A nanobody against a Streptomyces PqqD family chaperone

A single tryptophan, flanked by a tyrosine and a cysteine on a β-strand, marks this site on a PqqD family chaperone of lasso peptide biosynthesis from Streptomyces. The binder is a nanobody (VHH), numbered sequentially along its chain and not by an antibody scheme. All structures and binding effects described here are computed, and none has been measured.

Target sequence: MSLVLSPGILTTGTGTDMILLDERRGRYWCLNTTATLTLRALLGGATPERAVLILIQRYPEISAQRAEHDVTALLESLCTARLVTQT

Starting nanobody: QVQLVESGGGLVQAGGSLRLSCAASGATSSIPVMTWFRQAPGKEREFVAAVIIRSGSTTYLPSVKGRFTISRDNAKNTVYLQMSSLKPEDTAVYYCGGTKRSGSPFGAEPDYWGQGTQVTVSS

Co-folded model of the target and the binder:
Amino acid sequence: MSLVLSPGILTTGTGTDMILLDERRGRYWCLNTTATLTLRALLGGATPERAVLILIQRYPEISAQRAEHDVTALLESLCTARLVTQT
Amino acid sequence: QVQLVESGGGLVQAGGSLRLSCAASGATSSIPVMTWFRQAPGKEREFVAAVIIRSGSTTYLPSVKGRFTISRDNAKNTVYLQMSSLKPEDTAVYYCGGTKRSGSPFGAEPDYWGQGTQVTVSS
């Protein structure tokens, strides 16, 4: 399973922040630092399980359970908003 | 609470330039993204440009890319939209928007809006 940006979705930002823009609808979405790290990992080919490990390695204060929840919730929100698609 | 005040609109001939300003006041440290939107008569409000305040990263509506530049002056809590090579279809009320940081990892749409400034481009 891999994740790609949906057609018409542009991104901008750095390694710690990101904006997703749906240019056809004029809507944008901003991600916080952990969501940015998570999405960049997933777009780079990481599995959700790998993204959880990346999160807890970078932010040791986050429990594995919280990181799993946050990765799952982010993925669900991105798909619901049609910003990404799974291949 | 954040207040946004736009200025710099006016009447300009096609091919001309204008610089819009958006001055932010109040709890501005909680606003990671500032935007410009516009609304022409009879049309829905459309995104024009955004800047991430901390990094300076920008994005633009494709039809204005290369003609408009969004920039920031963090010391003045002000965001600018430099508009050049203006066309009659750029005529609209331009609105400044600000998105506040929330507890959610994922946010959308400005939380704060200014009252707008009219830009009219004559042929």
């Amino acid at each position: 399973m891999s994740l790609v940006l949906s057609p018409g979705i542009l991104t901008t930002g750095t390694g710690t922040d990101m904006i997703l823009l749906d240019e056809r609808r004029g809507r944008y979405w901003c991600l916080n630092t952990t969501a940015t790290l998570t999405l960049r990992a997933l777009l780079g080919g990481a599995t959700p399980e790998r993204a959880v490990l990346i999160l807890i390695q970078r932010y040791p204060e986050i429990s594995a359970q919280r990181a799993e929840h946050d990765v799952t919730a982010l993925l669900e929100s991105l798909c619901t908003a049609r910003l990404v698609t799974q291949t | 609470q954040v207040q946004l005040v736009e200025s710099g609109g006016g009447l300009v001939q096609a091919g001309g330039s204008l610089r819009l300003s958006c001055a932010a006041s109040g709890a501005t440290s909680s606003i990671p993204v500032m935007t410009w939107f516009r609304q022409a008569p009879g049309k829905e409000r459309e995104f024009v440009a955004a800047v991430i305040i901390r990094s300076g990263s920008t994005t633009y509506l494709p039809s204005v890319k290369g003609r408009f530049t969004i920039s920031r002056d963090n010391a003045k809590n002000t965001v600018y939209l430099q508009m050049s090579s203006l066309k009659p279809e750029d005529t609209a009320v331009y609105y400044c928007g600000g998105t506040k940081r929330s507890g959610s990892p994922f946010g959308a749409e400005p939380d704060y809006w200014g009252q707008g400034t009219q830009v009219t481009v004559s042929s």

Each variant is made from, and compared with, the best design so far, called the parent. Replacements are always in the nanobody. The first parent is the starting design, which the prediction cannot place reliably on the target.

Variant 1. I52→L, in CDR2, leaves predicted binding essentially unchanged. The replacement keeps the size and hydrophobicity of the side chain and only moves its branch point. Neither form docks convincingly, so there are no dependable contacts to compare, and the parent stays.

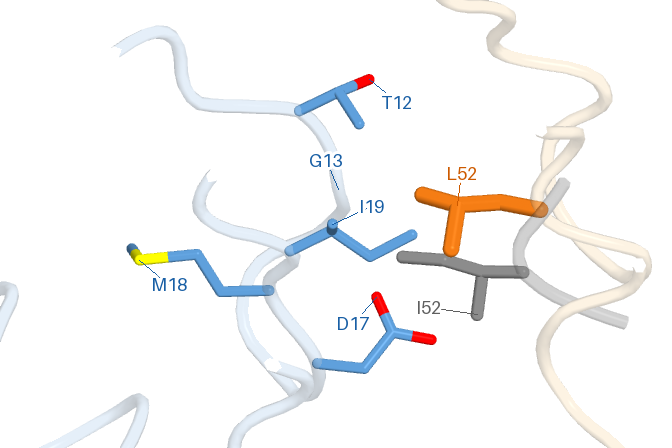
I52→L near target T12, D17, M18 and I19, with the old side chain gray, the new one orange and target residues blue. Dashes in these pictures mark polar contacts in a single prediction; the text counts only contacts that most of the models share.

Variant 2. With A50→E in CDR2 and T99→Q in CDR3, predicted binding is reduced. Both side chains grow longer, and one gains a charge. The binder's placement remains uncertain, so contacts cannot explain the loss or assign it to either replacement. Both are dropped.

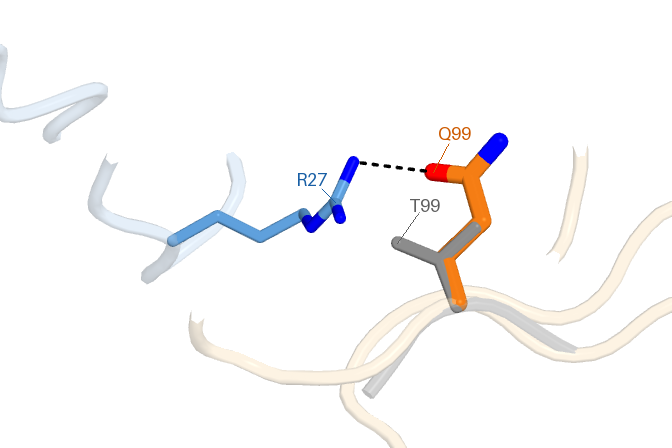
T99→Q and target R27, with the old binder superimposed on the new pose.

Variant 3. E109→I, in CDR3, reduces predicted binding. An acidic side chain that is comfortable in water gives way to a branched hydrocarbon, which usually needs burial to pay off. With no trustworthy pose before or after, the cause remains open, and E109 is retained.

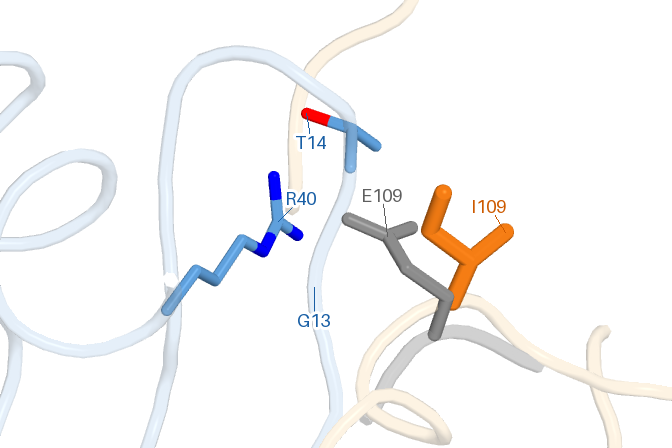
E109→I and target G13, T14 and R40, with the old binder overlaid on the new pose.

Variant 4. After S55→P in CDR2, predicted binding is much as before. Proline restricts the backbone and removes both a hydroxyl and an amide hydrogen, but the binder still has no settled position in which to judge those changes. Serine stays.

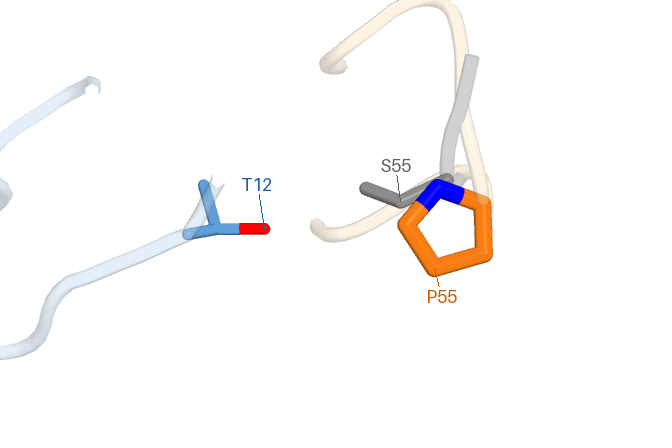
S55→P and target T12, with the old binder superimposed on the new pose.

Variant 5. I52→M makes no appreciable difference to predicted binding. Methionine offers CDR2 a longer, more flexible hydrophobic side chain, yet like leucine it leaves the docking unresolved. The starting design remains the parent.

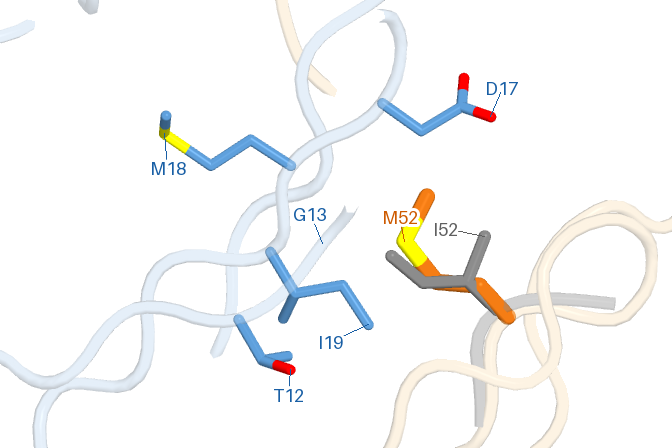
I52→M beside target T12, G13, D17, M18 and I19.

Variant 6. F106→Y and P110→I, both in CDR3, reduce predicted binding. The first adds a hydroxyl to an aromatic ring, and the second frees a backbone that proline had constrained. The pose is again too uncertain to show which matters, and neither is kept.

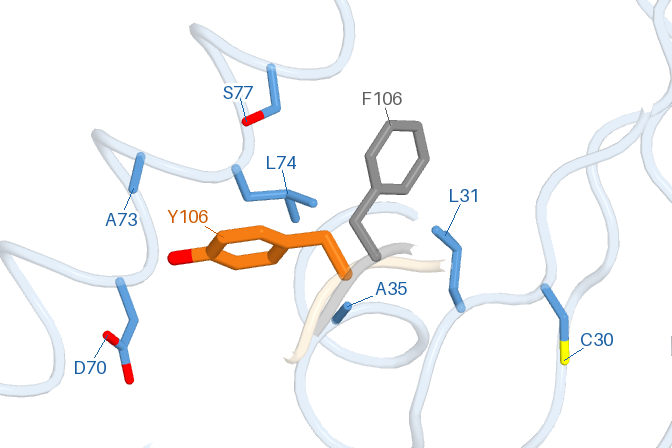
F106→Y with target C30, L31, D70, A73, L74 and S77.

Variant 7. T58→I, in CDR2, leaves predicted binding about level. The side chain keeps its β-branch and trades a hydroxyl for more hydrocarbon. No reliable interface emerges, and the replacement is set aside.

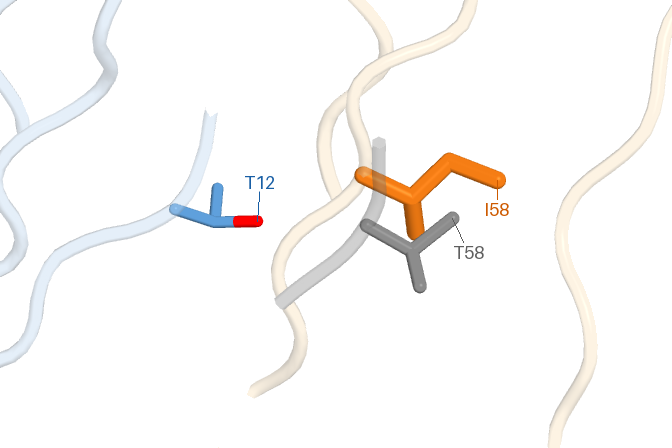
T58→I next to target T12.

Variant 8. With S57→H in CDR2, predicted binding is roughly unchanged. Unlike the parent, this variant does have definable contacts. H57 lies against target T12, G13 and T14, hydrogen bonding to T12 and to the backbone of the other two. An imidazole is a plausible partner for this small, polar stretch, but the contacts bring no clear advantage and histidine is not carried forward.

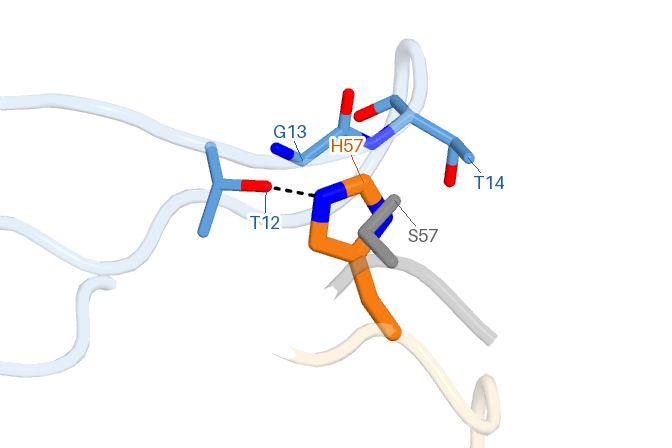
S57→H alongside target T12, G13 and T14.

Variant 9. S57→R also leaves predicted binding near the parent's. Arginine has more reach than histidine and several hydrogen bond donors, but the binder's position stays uncertain. S57 is retained.

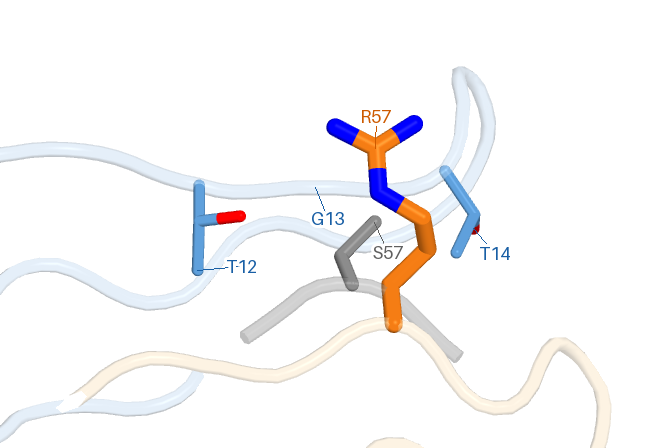
S57→R alongside target T12, G13 and T14.

Variant 10. F106→L and G107→T, neighbors in CDR3, improve predicted binding. The binder now takes a defined position. L106 nestles among target W29 and L31 on the strand, S77 and L78 on a helix, and L83 in a loop. T107 forms a backbone-to-backbone hydrogen bond with target C30, as a strand does when it joins the edge of a sheet.

Leucine may fit this largely hydrophobic recess better than a rigid ring, while threonine favors an extended backbone far more than glycine does. The two effects are not tested separately, so the credit belongs to the pair. This variant becomes the parent.

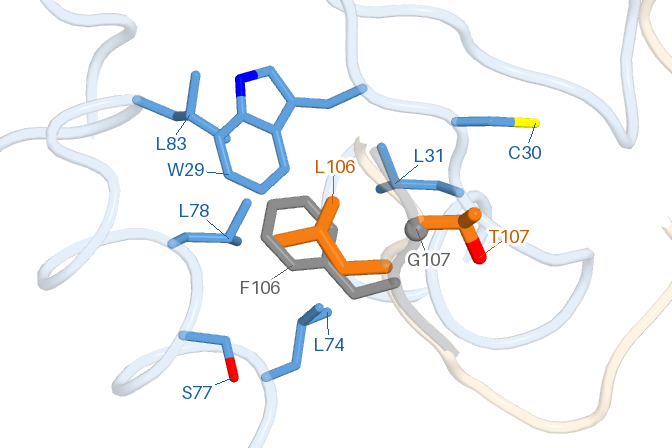
F106→L and G107→T with target W29, C30, L31, L74, S77, L78 and L83.

Variant 11. Combining I52→L in CDR2 with R101→E in CDR3 improves predicted binding. L52 rests on target D17 and I19, as isoleucine did, and binder T59 gains contact with I19. Position 101 reverses its charge but has no persistent target contact in either form. Slightly better seating of CDR2 or a change in electrostatics could be responsible. The neutral result for I52→L in variant 1 cannot decide the matter, since that parent had no defined interface. Both replacements go forward.

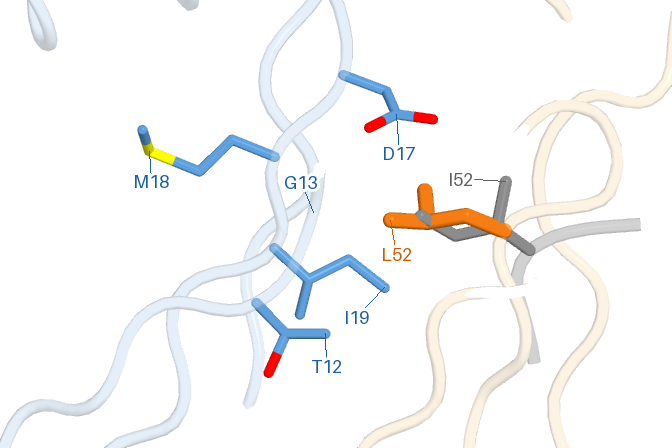
I52→L with target T12, D17, M18 and I19.

Variant 12. S57→T in CDR2 and A108→K in CDR3 sharply reduce predicted binding. S57 only grazed target T12, G13 and T14, whereas T57 presses on G13. K108 contacts target W29, as alanine did. Elsewhere, framework F47 gains contact with target G26, and binder G103 loses its backbone hydrogen bond to target N32. A long, charged side chain beside the L106 recess may disturb CDR3, but the threonine could contribute too. Both are discarded.

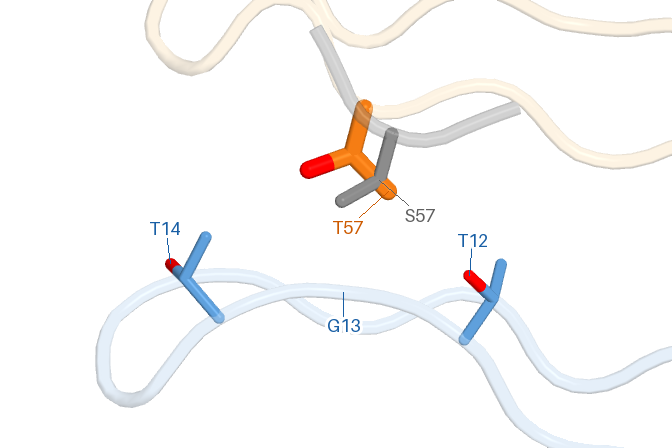
S57→T beside target T12, G13 and T14.

Variant 13. With S102→A and P110→T in CDR3, predicted binding is greatly reduced. In the parent, the S102 backbone hydrogen bonds to target N32, and P110 just brushes target Y28. The variant no longer docks reliably at all. Alanine could make the same backbone bond, so the loss may reflect a change in loop shape once the serine hydroxyl or the proline ring is gone. The parent keeps both residues.

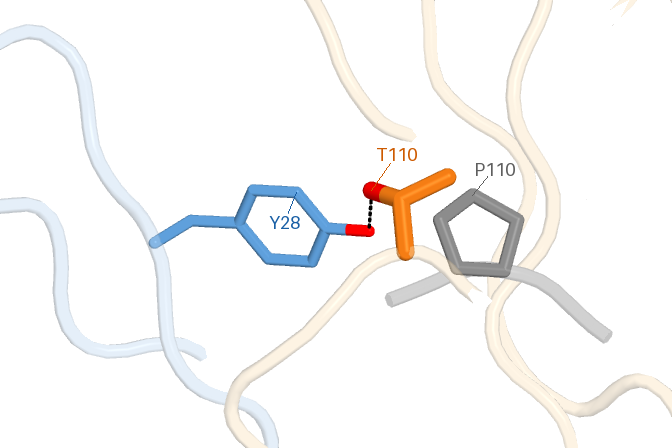
P110→T near target Y28.

Variant 14. A108→S, alone in CDR3, improves predicted binding. Serine sits against target W29 just as alanine did, so the contacts do not explain the gain. A small hydroxyl may suit a partly exposed position, or serine may better tolerate an extended backbone next to T107. The replacement joins the parent.

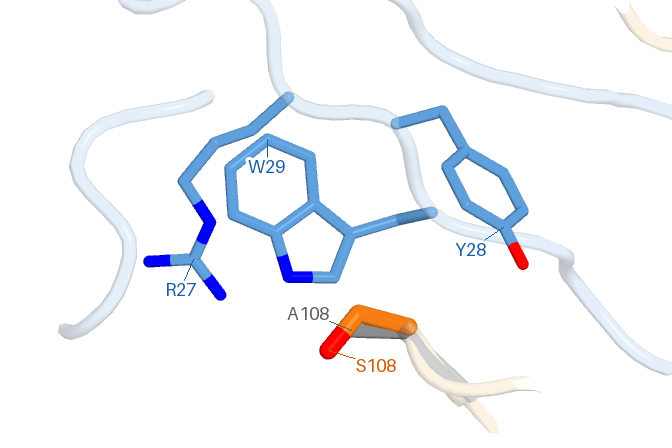
A108→S with target R27, Y28 and W29.

Variant 15. For E109→S in CDR3, predicted binding is effectively unchanged. Both side chains only skim target Y28, and binder S55 loses a hydrogen bond to target D17. The charge at 109 appears to matter little in this pose, though isoleucine here was unfavorable in the starting design. E109 stays.

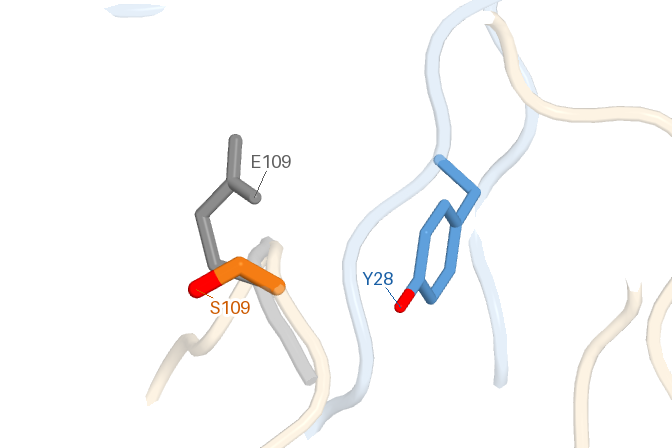
E109→S near target Y28.

Variant 16. P32→Y, in CDR1, improves predicted binding. Proline made no lasting contact with the target. Tyrosine reaches across target C30, L31 and N32 and hydrogen bonds to the backbone of the last two, probably helped by having a broad ring with a polar tip.

The surrounding interface also shifts. Binder E101 now hydrogen bonds to target T33, including its backbone, and framework L61 meets target G26. Binder S102 and G103 give up their backbone bonds to N32, and S55 loses contact with target T14. The exchange is favorable overall, and Y32 is carried forward.

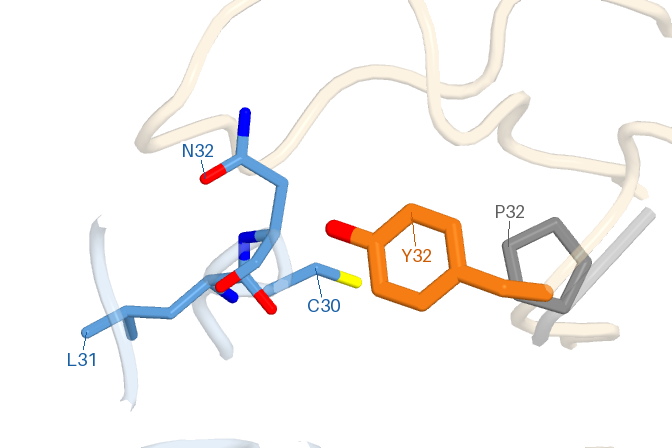
P32→Y with target C30, L31 and N32.

Variant 17. T35→S in CDR1 and P105→Y in CDR3 reduce predicted binding by a wide margin. Without the threonine methyl, position 35 keeps only a glancing contact with target Y28. Y105 preserves proline's backbone bond with target N32 and adds both packing and a hydrogen bond with target D70. Binder S104 gains a backbone bond to N32, and S55 regains target T14.

However, binder Y32 no longer lies against target L31 and N32, and L52 loses target M18. The new contacts seem to come at the expense of established packing, although either replacement could be the cause. Neither is kept.

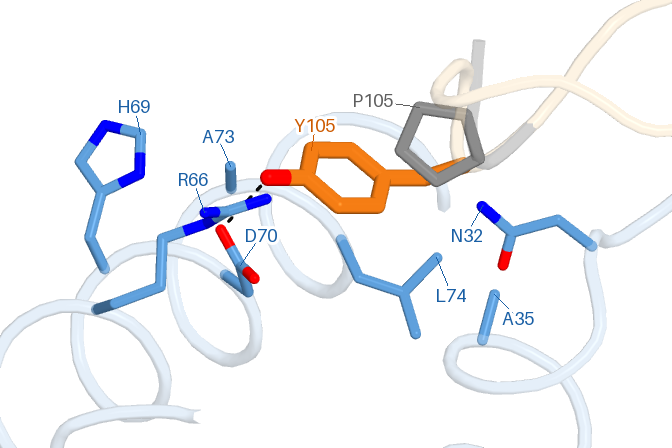
P105→Y with target N32, A35, R66, H69, D70, A73 and L74.

Variant 18. T59→I in CDR2 and S104→N in CDR3 leave predicted binding about unchanged. T59 contacts target T12 and I19, and isoleucine extends this to L10, T11 and L21, a mostly hydrophobic surface. N104 makes a backbone hydrogen bond to target N32, which serine only grazed. Binder T58 and S102 gain backbone bonds to target T12 and N32, respectively, and S55 touches T14. Against this, Y32 loses packing on N32, S55 loses its backbone bond to target D17, and L61 leaves target G26. The gains and losses appear to cancel, and the parent stays.

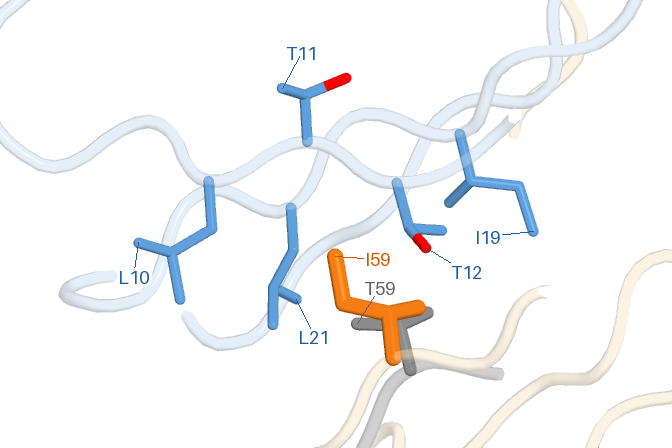
T59→I with target L10, T11, T12, I19 and L21.

The best design is variant 16, which carries P32→Y, I52→L, R101→E, F106→L, G107→T and A108→S. Its predicted binding is greatly improved over the start, and its interface is modelled with confidence.

Final nanobody: QVQLVESGGGLVQAGGSLRLSCAASGATSSIYVMTWFRQAPGKEREFVAAVLIRSGSTTYLPSVKGRFTISRDNAKNTVYLQMSSLKPEDTAVYYCGGTKESGSPLTSEPDYWGQGTQVTVSS

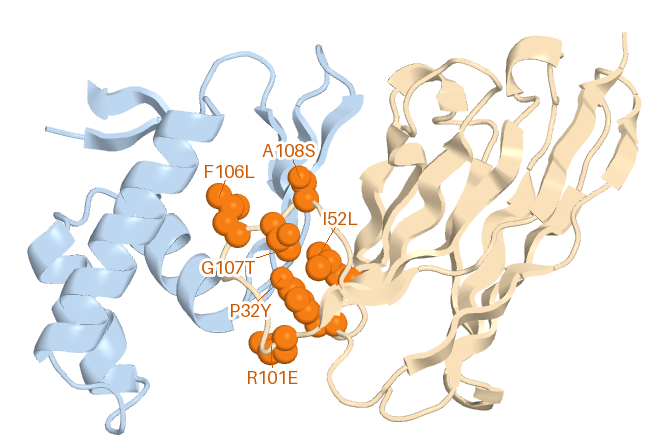
The final complex, with the target pale blue, the binder pale orange and the side chains that differ from the start as orange spheres.

The predictions favor a binder that runs CDR3 along the target's strand from Y28 toward N32. In the final model, the backbones of binder S108, T107 and P105 hydrogen bond to target Y28, C30 and N32, respectively. L106 occupies the recess formed by target W29, L31, S77, L78 and L83. The favored combination is a medium aliphatic side chain at 106, a strand-friendly threonine at 107 and a small polar residue at 108. At binder position 32, tyrosine is preferred to proline, covering target C30 to N32 and bonding to the backbone there. These gains at 108 and 32 are the ones traced to single replacements.

Around that core, binder T35, F37 and F47 surround target Y28, and V33 touches C30. L52 and T59 provide compact packing on target T12 and I19. Polar side chains serve the rim, with binder R54 bonding to target T16 and T33, S55 to D17, and E101 to T33.

The predictions argue against the pairs S57→T with A108→K, S102→A with P110→T, and T35→S with P105→Y. Each brings a large loss, though no single member is shown to be responsible. They also give little reason to add contacts at 57 or 59 for their own sake, and favor preserving the shape of CDR3 and the packing of Y32.